Side-chain swaps in a minibinder against a Bacteroidales helix-turn-helix protein

A methionine on a helix of the target, a helix-turn-helix protein from Bacteroidales, lies where the first and fourth helices of a 78-residue minibinder converge in the starting model. All structures and outcomes here are computed rather than measured, with the effect of each swap inferred from how favorable the predicted interface appears.

Target sequence: MKTNRIMDDIRSTISPEMKLQMELSVAIANRIYDILEEKGMSQKDFARLMGKTETEVSRWLSGTHNLTMATICKISAALNADVVKVADRELEPACV

Starting binder sequence: GKPLLSFKEYREKAKELVELIKSLPPEEREKAFESMKEDIKSEKGKAHFKKFVKLVEDANSPVSDKMVNRLLIIIILN

A model of the two together, with the target as the first chain:
Amino acid sequence: MKTNRIMDDIRSTISPEMKLQMELSVAIANRIYDILEEKGMSQKDFARLMGKTETEVSRWLSGTHNLTMATICKISAALNADVVKVADRELEPACV
Amino acid sequence: GKPLLSFKEYREKAKELVELIKSLPPEEREKAFESMKEDIKSEKGKAHFKKFVKLVEDANSPVSDKMVNRLLIIIILN
Repeated sequence: MKTNRIMDDIRSTISPEMKLQMELSVAIANRIYDILEEKGMSQKDFARLMGKTETEVSRWLSGTHNLTMATICKISAALNADVVKVADRELEPACV
Repeated sequence: GKPLLSFKEYREKAKELVELIKSLPPEEREKAFESMKEDIKSEKGKAHFKKFVKLVEDANSPVSDKMVNRLLIIIILN
């Protein structure tokens, strides 16, 4: 099917670093969407909350805009929800 | 040439795929979903797929950033 061909093209041509960048960027956007849905907020409501235009928040949520850590933190604080957490290797148990 | 596409270009490819899926007759769309479901190996991928199907089947809504983002992560996780 043509759908499988397009998916295979993406998988076969994407570099490991681009894959990680896209995975993180999209995961952040999807997490924000999930929070908004859970709170019953529209994208318009989100824009109003953040003091931004709908166009500006749309760029944030497209996954193509590099969000700064400051912006991510502002979003997390405004929504009162975690958006990003850092994996802490020092706290993992050394059970081997 | 080198396949060094930008993030935006990969996202455009995913958007084209969403548009293709939405343009399919219901029978063909279901077949595409079954094919995609068989490729998904991770639990995260399965969760994203479930949400993607819901978004696509929810009426005649236009292609949205939510749909594209869900499909991108499904592709990347596999």

That methionine, target M22, meets binder F7, Y10, L72 and I76. The binder also covers the target's N-terminal helix, including M7 and I10, and forms salt bridges with target R11 and D34. Each design is built on the best design so far, initially the starting binder, and compared with it.

The first design is I21→S/E28→Y. Binder I21, in helix 1, grazes target T3, and binder E28, in helix 2, grazes target M1. The variant is predicted to bind the target worse. No reliable pose emerges, and such faint contacts do little to explain the result. Serine may weaken the binder's own packing, but the swaps cannot be judged separately.

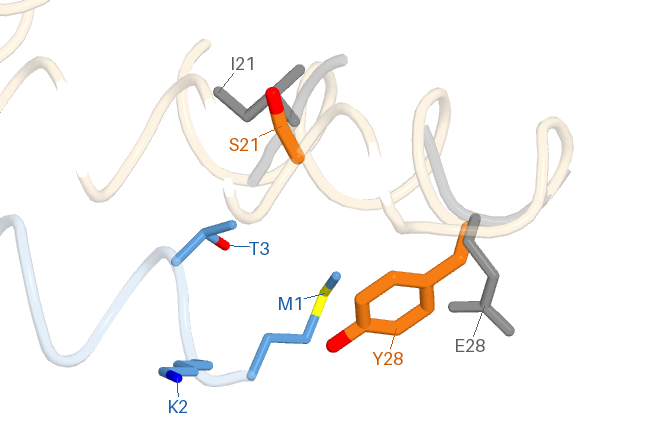
I21→S/E28→Y laid onto the earlier pose near target M1, K2 and T3, with old side chains gray, new ones orange and target residues blue. Here and below, any dashes link polar atoms that lie close in one sampled model; the text follows the consensus of the predictions, so the two can differ.

L4→F alters the binder's N-terminal loop, where the leucine has no consistent contact with the target. The variant looks like neither a better nor a worse binder in the model. The ring lies against target T13, I14, S15 and P16, and in a shifted pose binder L5 forms a backbone hydrogen bond with target T13. Losses may offset these gains, among them the binder Y10 hydrogen bond to target T13 and the binder D39 salt bridge to target R11. The swap is not kept.

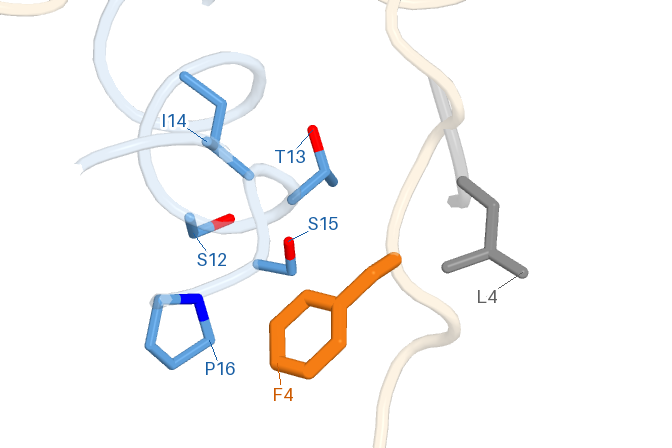
L4→F beside target S12 through P16.

I75→L changes a helix 4 residue that rests on target M7, I10 and R11 and hydrogen-bonds to R11 through its backbone. The swap is likely a setback, and the model finds no convincing placement for the binder. Leucine matches isoleucine in size but branches one carbon farther from the backbone, so this spot appears sensitive to shape.

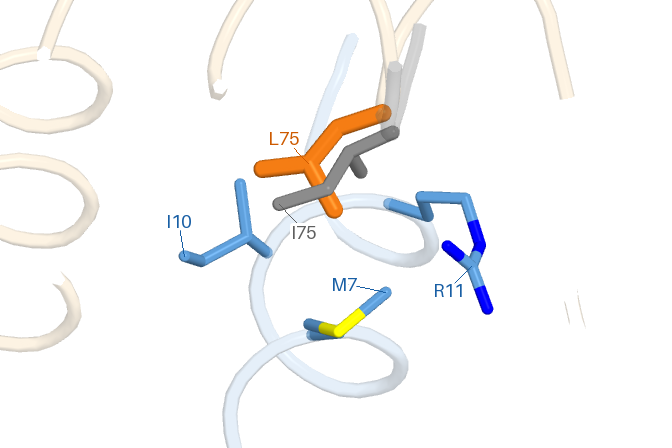
I75→L with target M7, I10 and R11.

E28→R/I75→A reverses the binder's charge near target M1 and shortens the side chain lying on target M7, I10 and R11. The variant is expected to bind less well, and its pose is uncertain. Alanine would leave much of that nonpolar surface uncovered, although the arginine may also contribute.

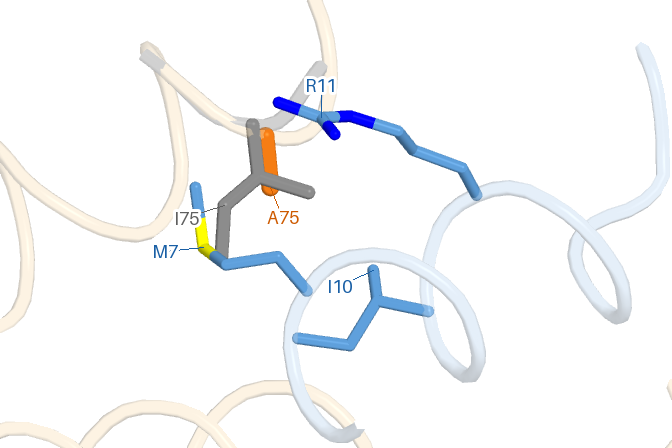
I75→A with target M7, I10 and R11.

In L17→A/E28→I, the helix 1 leucine being replaced sits against target T3, I6 and M7, while the glutamate only brushes target M1. The modelled variant looks like a worse binder than the best design so far and has no dependable pose. Lost packing at binder position 17 is a plausible cause, but is not isolated here.

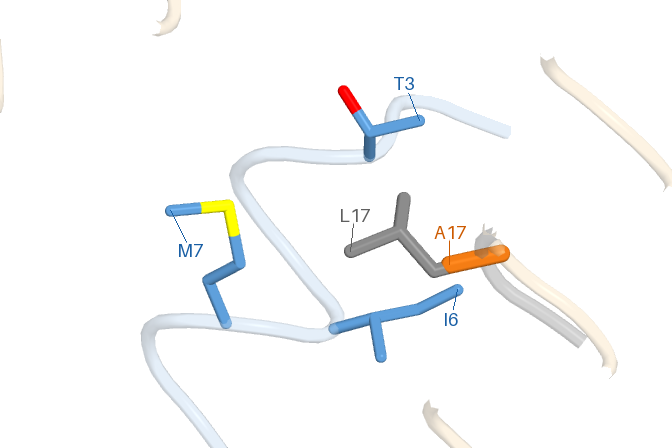
L17→A with target T3, I6 and M7.

L17→M replaces the same leucine, on target T3, I6 and M7, with an unbranched side chain. It is likely a wash, and the leucine stays. Methionine reaches the same target residues, probably because it is flexible, nonpolar and similar in volume. A few contacts elsewhere lapse, including that of binder M36 with target M7.

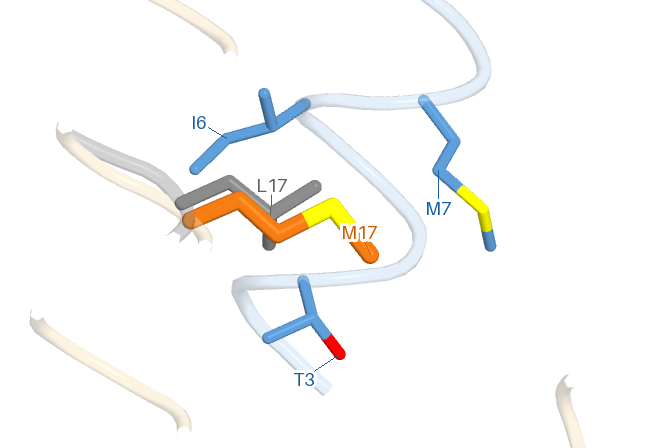
L17→M with target T3, I6 and M7.

L17→F offers target T3, I6 and M7 an aromatic ring in place of the leucine. Predicted binding is weaker, and the complex cannot be modelled with confidence. A rigid, bulky ring may not fit where leucine and methionine do.

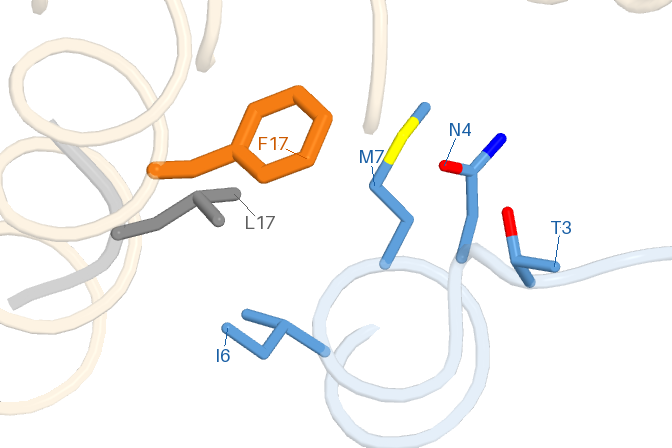
L17→F with target T3, N4, I6 and M7.

I76→V/N78→E edits the binder's C-terminal end. Binder I76, in helix 4, lies on target K19, M22 and E23 and makes a backbone hydrogen bond to K19, while the terminal N78 skims target R11. The variant looks about as good a binder as before in the prediction, and is set aside. Valine gives up only the packing against target K19, which seems dispensable, and the glutamate forms no salt bridge with target R11.

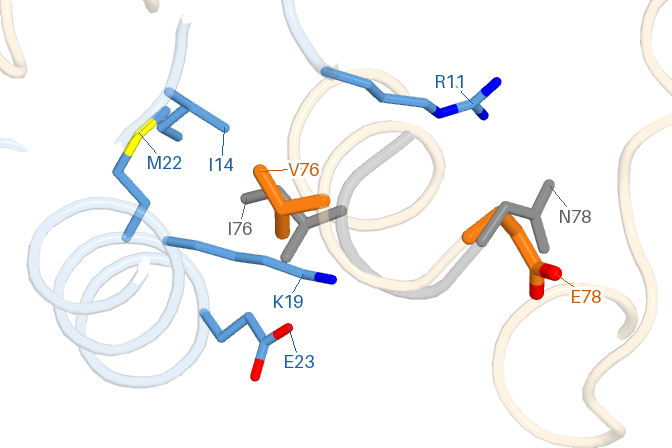
I76→V/N78→E with target R11, I14, K19, M22 and E23.

L17→N substitutes a polar amide for the binder leucine that covers target T3, I6 and M7. This is likely a setback, with no trustworthy pose. Asparagine is not much smaller than leucine, but burying its amide against a largely nonpolar patch would presumably cost hydrogen bonds to water.

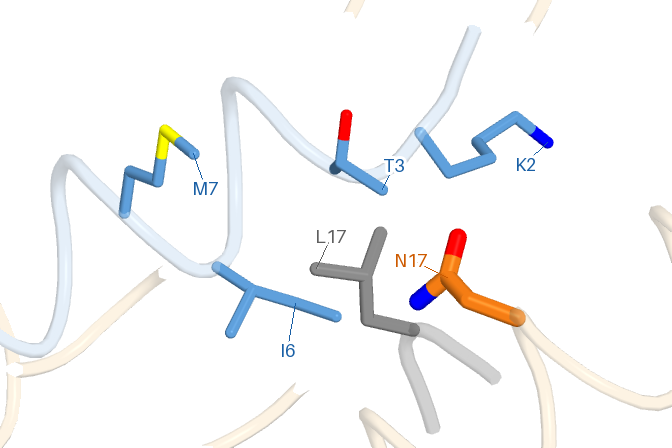
L17→N with target K2, T3, I6 and M7.

L17→I/K66→T changes that leucine along with a helix 4 lysine that leans on target Y33. The variant is predicted to bind about as well, and neither swap is adopted. Isoleucine still meets target T3, I6 and M7, and threonine still meets target Y33. Binder position 17 thus seems to accept a medium-sized nonpolar side chain, whatever its branching.

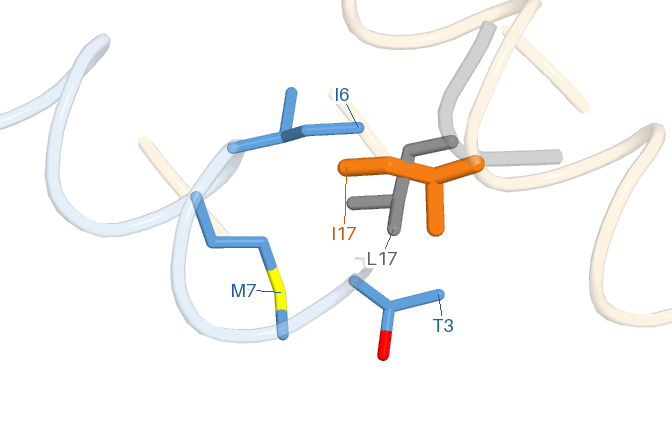
L17→I with target T3, I6 and M7.

K66→E reverses the charge of the binder residue resting on target Y33. In the model it looks like neither a stronger nor a weaker binder, so the lysine remains. Glutamate keeps the contact but sits near the like charge of target D34, while binder K51 gains a salt bridge to target E37. These effects may cancel, or this edge of the interface may matter little.

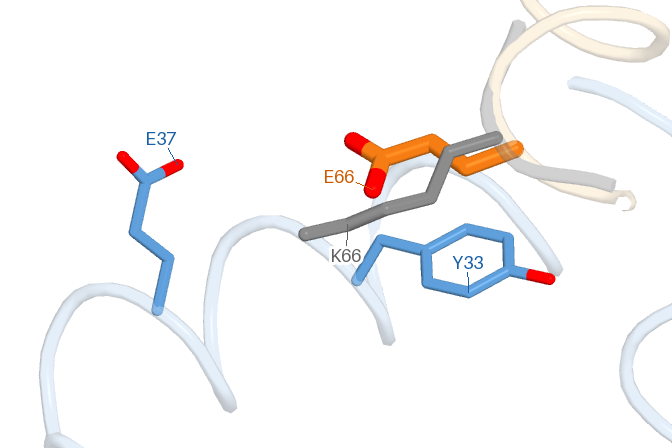
K66→E with target Y33 and E37.

A14→K/K51→Y replaces a helix 1 alanine in slight contact with target I10 and a helix 3 lysine that forms a salt bridge with target D34. The pair is likely a step backward, and the binder's placement becomes unclear. A long, charged lysine could crowd target I10, and tyrosine cannot make the salt bridge. Either might be responsible.

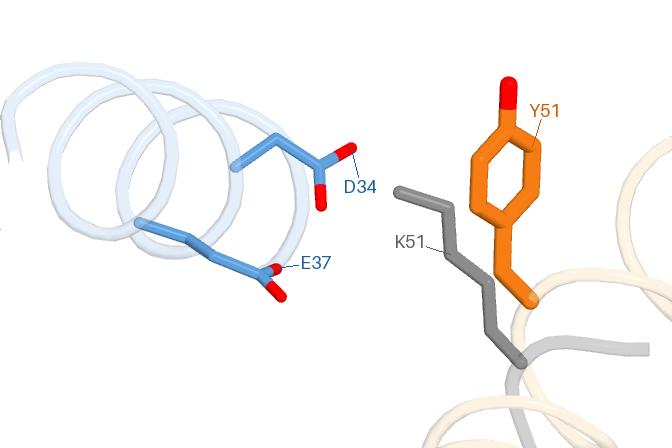
K51→Y laid onto the earlier pose, with target D34 and E37.

L72→V shortens a helix 4 side chain that presses on target M22. The variant is expected to bind about as well and is not retained. Valine only grazes target M22 and T64, and binder Y10 loses hydrogen bonds to target T13 and I14, while binder S35 gains a backbone hydrogen bond to target N4. Close packing on the methionine from this position appears unnecessary.

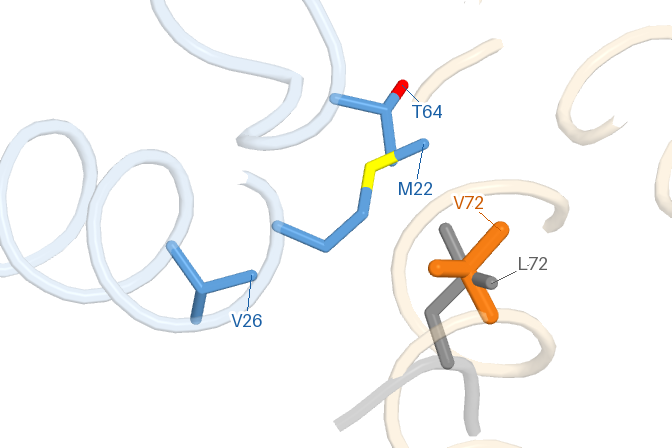
L72→V with target M22, V26 and T64.

Y10→G/R70→Q alters both main binding helices. Binder Y10 spans target I10, T13, I14, M18 and M22, with hydrogen bonds to T13 and I14, and binder R70 lies on target N30 and pairs with target D34. The modelled variant looks like a poorer binder, without a credible pose. Glycine removes a broad contact surface and tends to destabilize helices, which makes it the likelier cause, though the salt bridge is removed too.

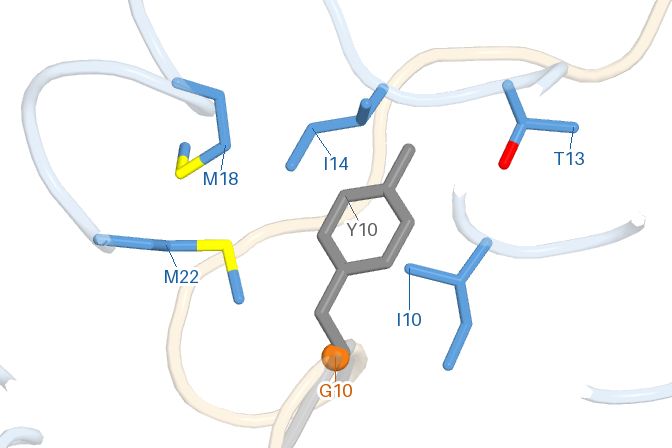
Y10→G laid onto the earlier pose, with target I10, T13, I14, M18 and M22.

K31→R exchanges one positive residue for another in binder helix 2, where the lysine has only a glancing contact with target M1. The swap is likely a wash and is left out. Arginine is just as marginal there, as might be expected at the rim of an interface.

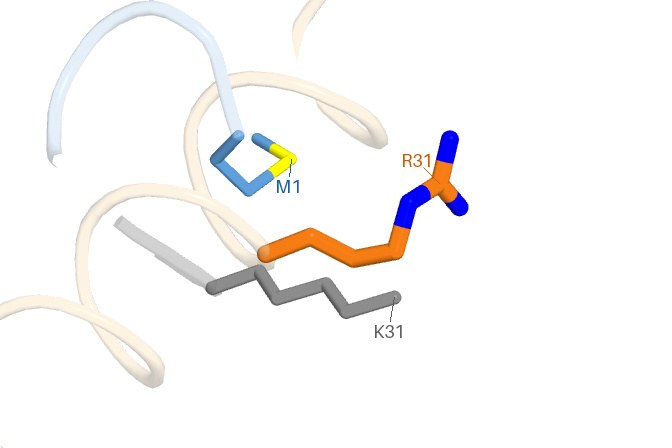
K31→R with target M1.

N78→D places an acid at the binder's terminal residue, which lightly touches target R11. Predicted binding is about the same, so the asparagine stays. Like glutamate before it, aspartate forms no salt bridge with target R11, perhaps because the chain end is too mobile to hold one.

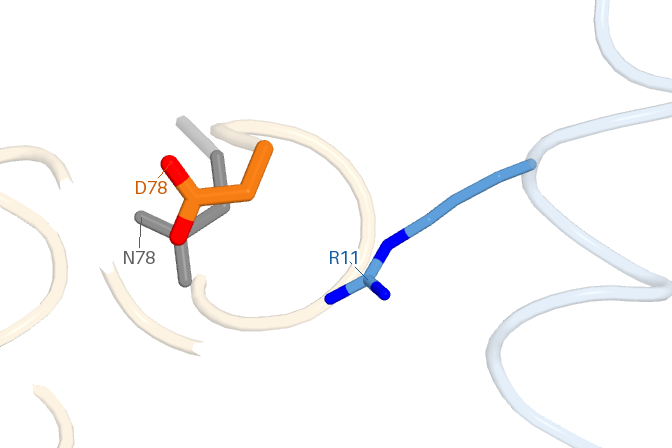
N78→D with target R11.

L72→M/I76→A changes the helix 4 residues that share target M22, with binder I76 also lying on target K19 and E23. The variant looks like a far better binder in the prediction and becomes the best design so far. The pose shifts: binder M72 now rests on target T64, and binder A76 packs only on target M22. Binder K2 and L5 settle against target T13, L5 with a backbone hydrogen bond, while binder Y10 loses its hydrogen bonds to that threonine. A small residue at 76 and a flexible one at 72 may let the helix seat differently. Neither swap is tested alone, and valine at either position made little difference.

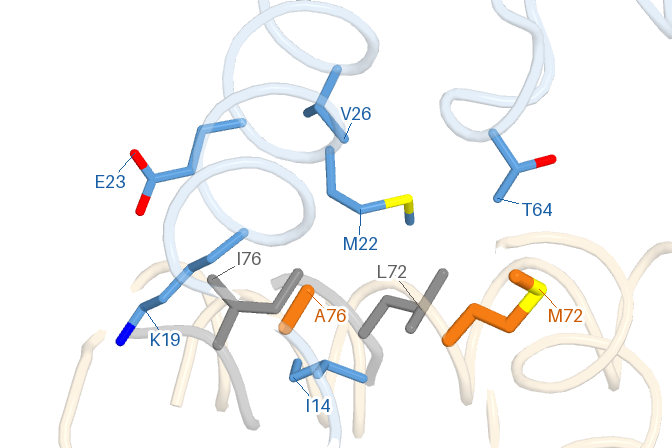
L72→M/I76→A with target I14, K19, M22, E23, V26 and T64.

L4→F is now applied to this new background, in which the binder's loop leucine touches target T13. It is likely an improvement, and it is kept. The ring again extends over target T13, I14, S15 and P16, and only the contact between binder F7 and target T64 is lost. The same swap was neutral earlier, which suggests that the ring helps once the loop already lies against the target and no shift in pose is needed.

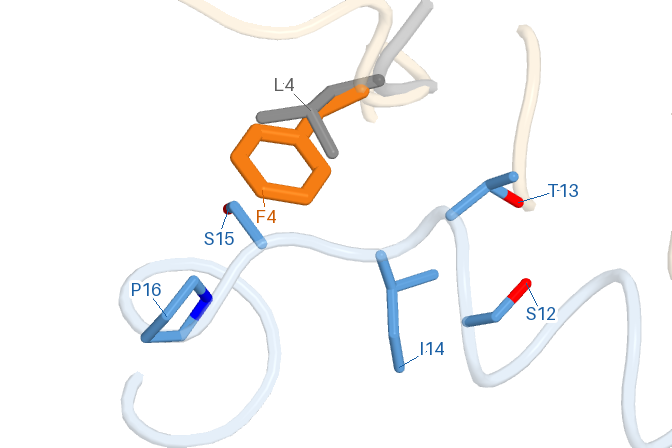
L4→F on the L72→M/I76→A background, beside target S12 through P16.

The best design overall is L4→F/L72→M/I76→A. Its interface is modelled with confidence, and it is predicted to bind far better than the starting binder.

Final binder sequence: GKPFLSFKEYREKAKELVELIKSLPPEEREKAFESMKEDIKSEKGKAHFKKFVKLVEDANSPVSDKMVNRLMIIIALN

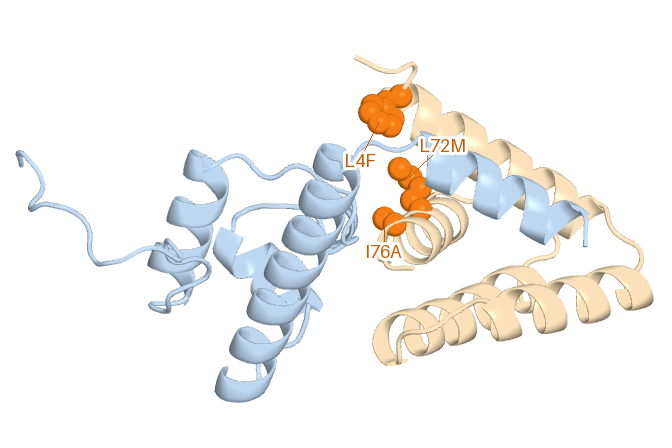
The final complex, with the target pale blue, the binder pale orange and side chains that differ from the start as orange spheres.

For this target, the predictions favor close nonpolar coverage of the N-terminal helix and the surface around target M18 and M22. Binder position 17, on target T3, I6 and M7, does best with leucine, methionine or isoleucine, and poorly with an aromatic ring or a polar amide. Binder position 75, on target M7, I10 and R11, favors isoleucine even over leucine. Binder Y10 spans target I10, I14, M18 and M22 and seems worth keeping, although the evidence comes from a paired swap.

The models also favor methionine at binder position 72, against target T64, together with alanine at 76, against target M22. With that pair in place, they prefer phenylalanine at binder position 4, along target T13 to P16, beside the backbone hydrogen bond from binder L5. Swaps at the peripheral binder positions 31, 66 and 78 bring no predicted gain, and the starting salt bridges are absent from the final model. Shrinking binder positions 10, 17 or 75 to glycine or alanine is best avoided, as each such swap appears only in a design predicted to bind worse.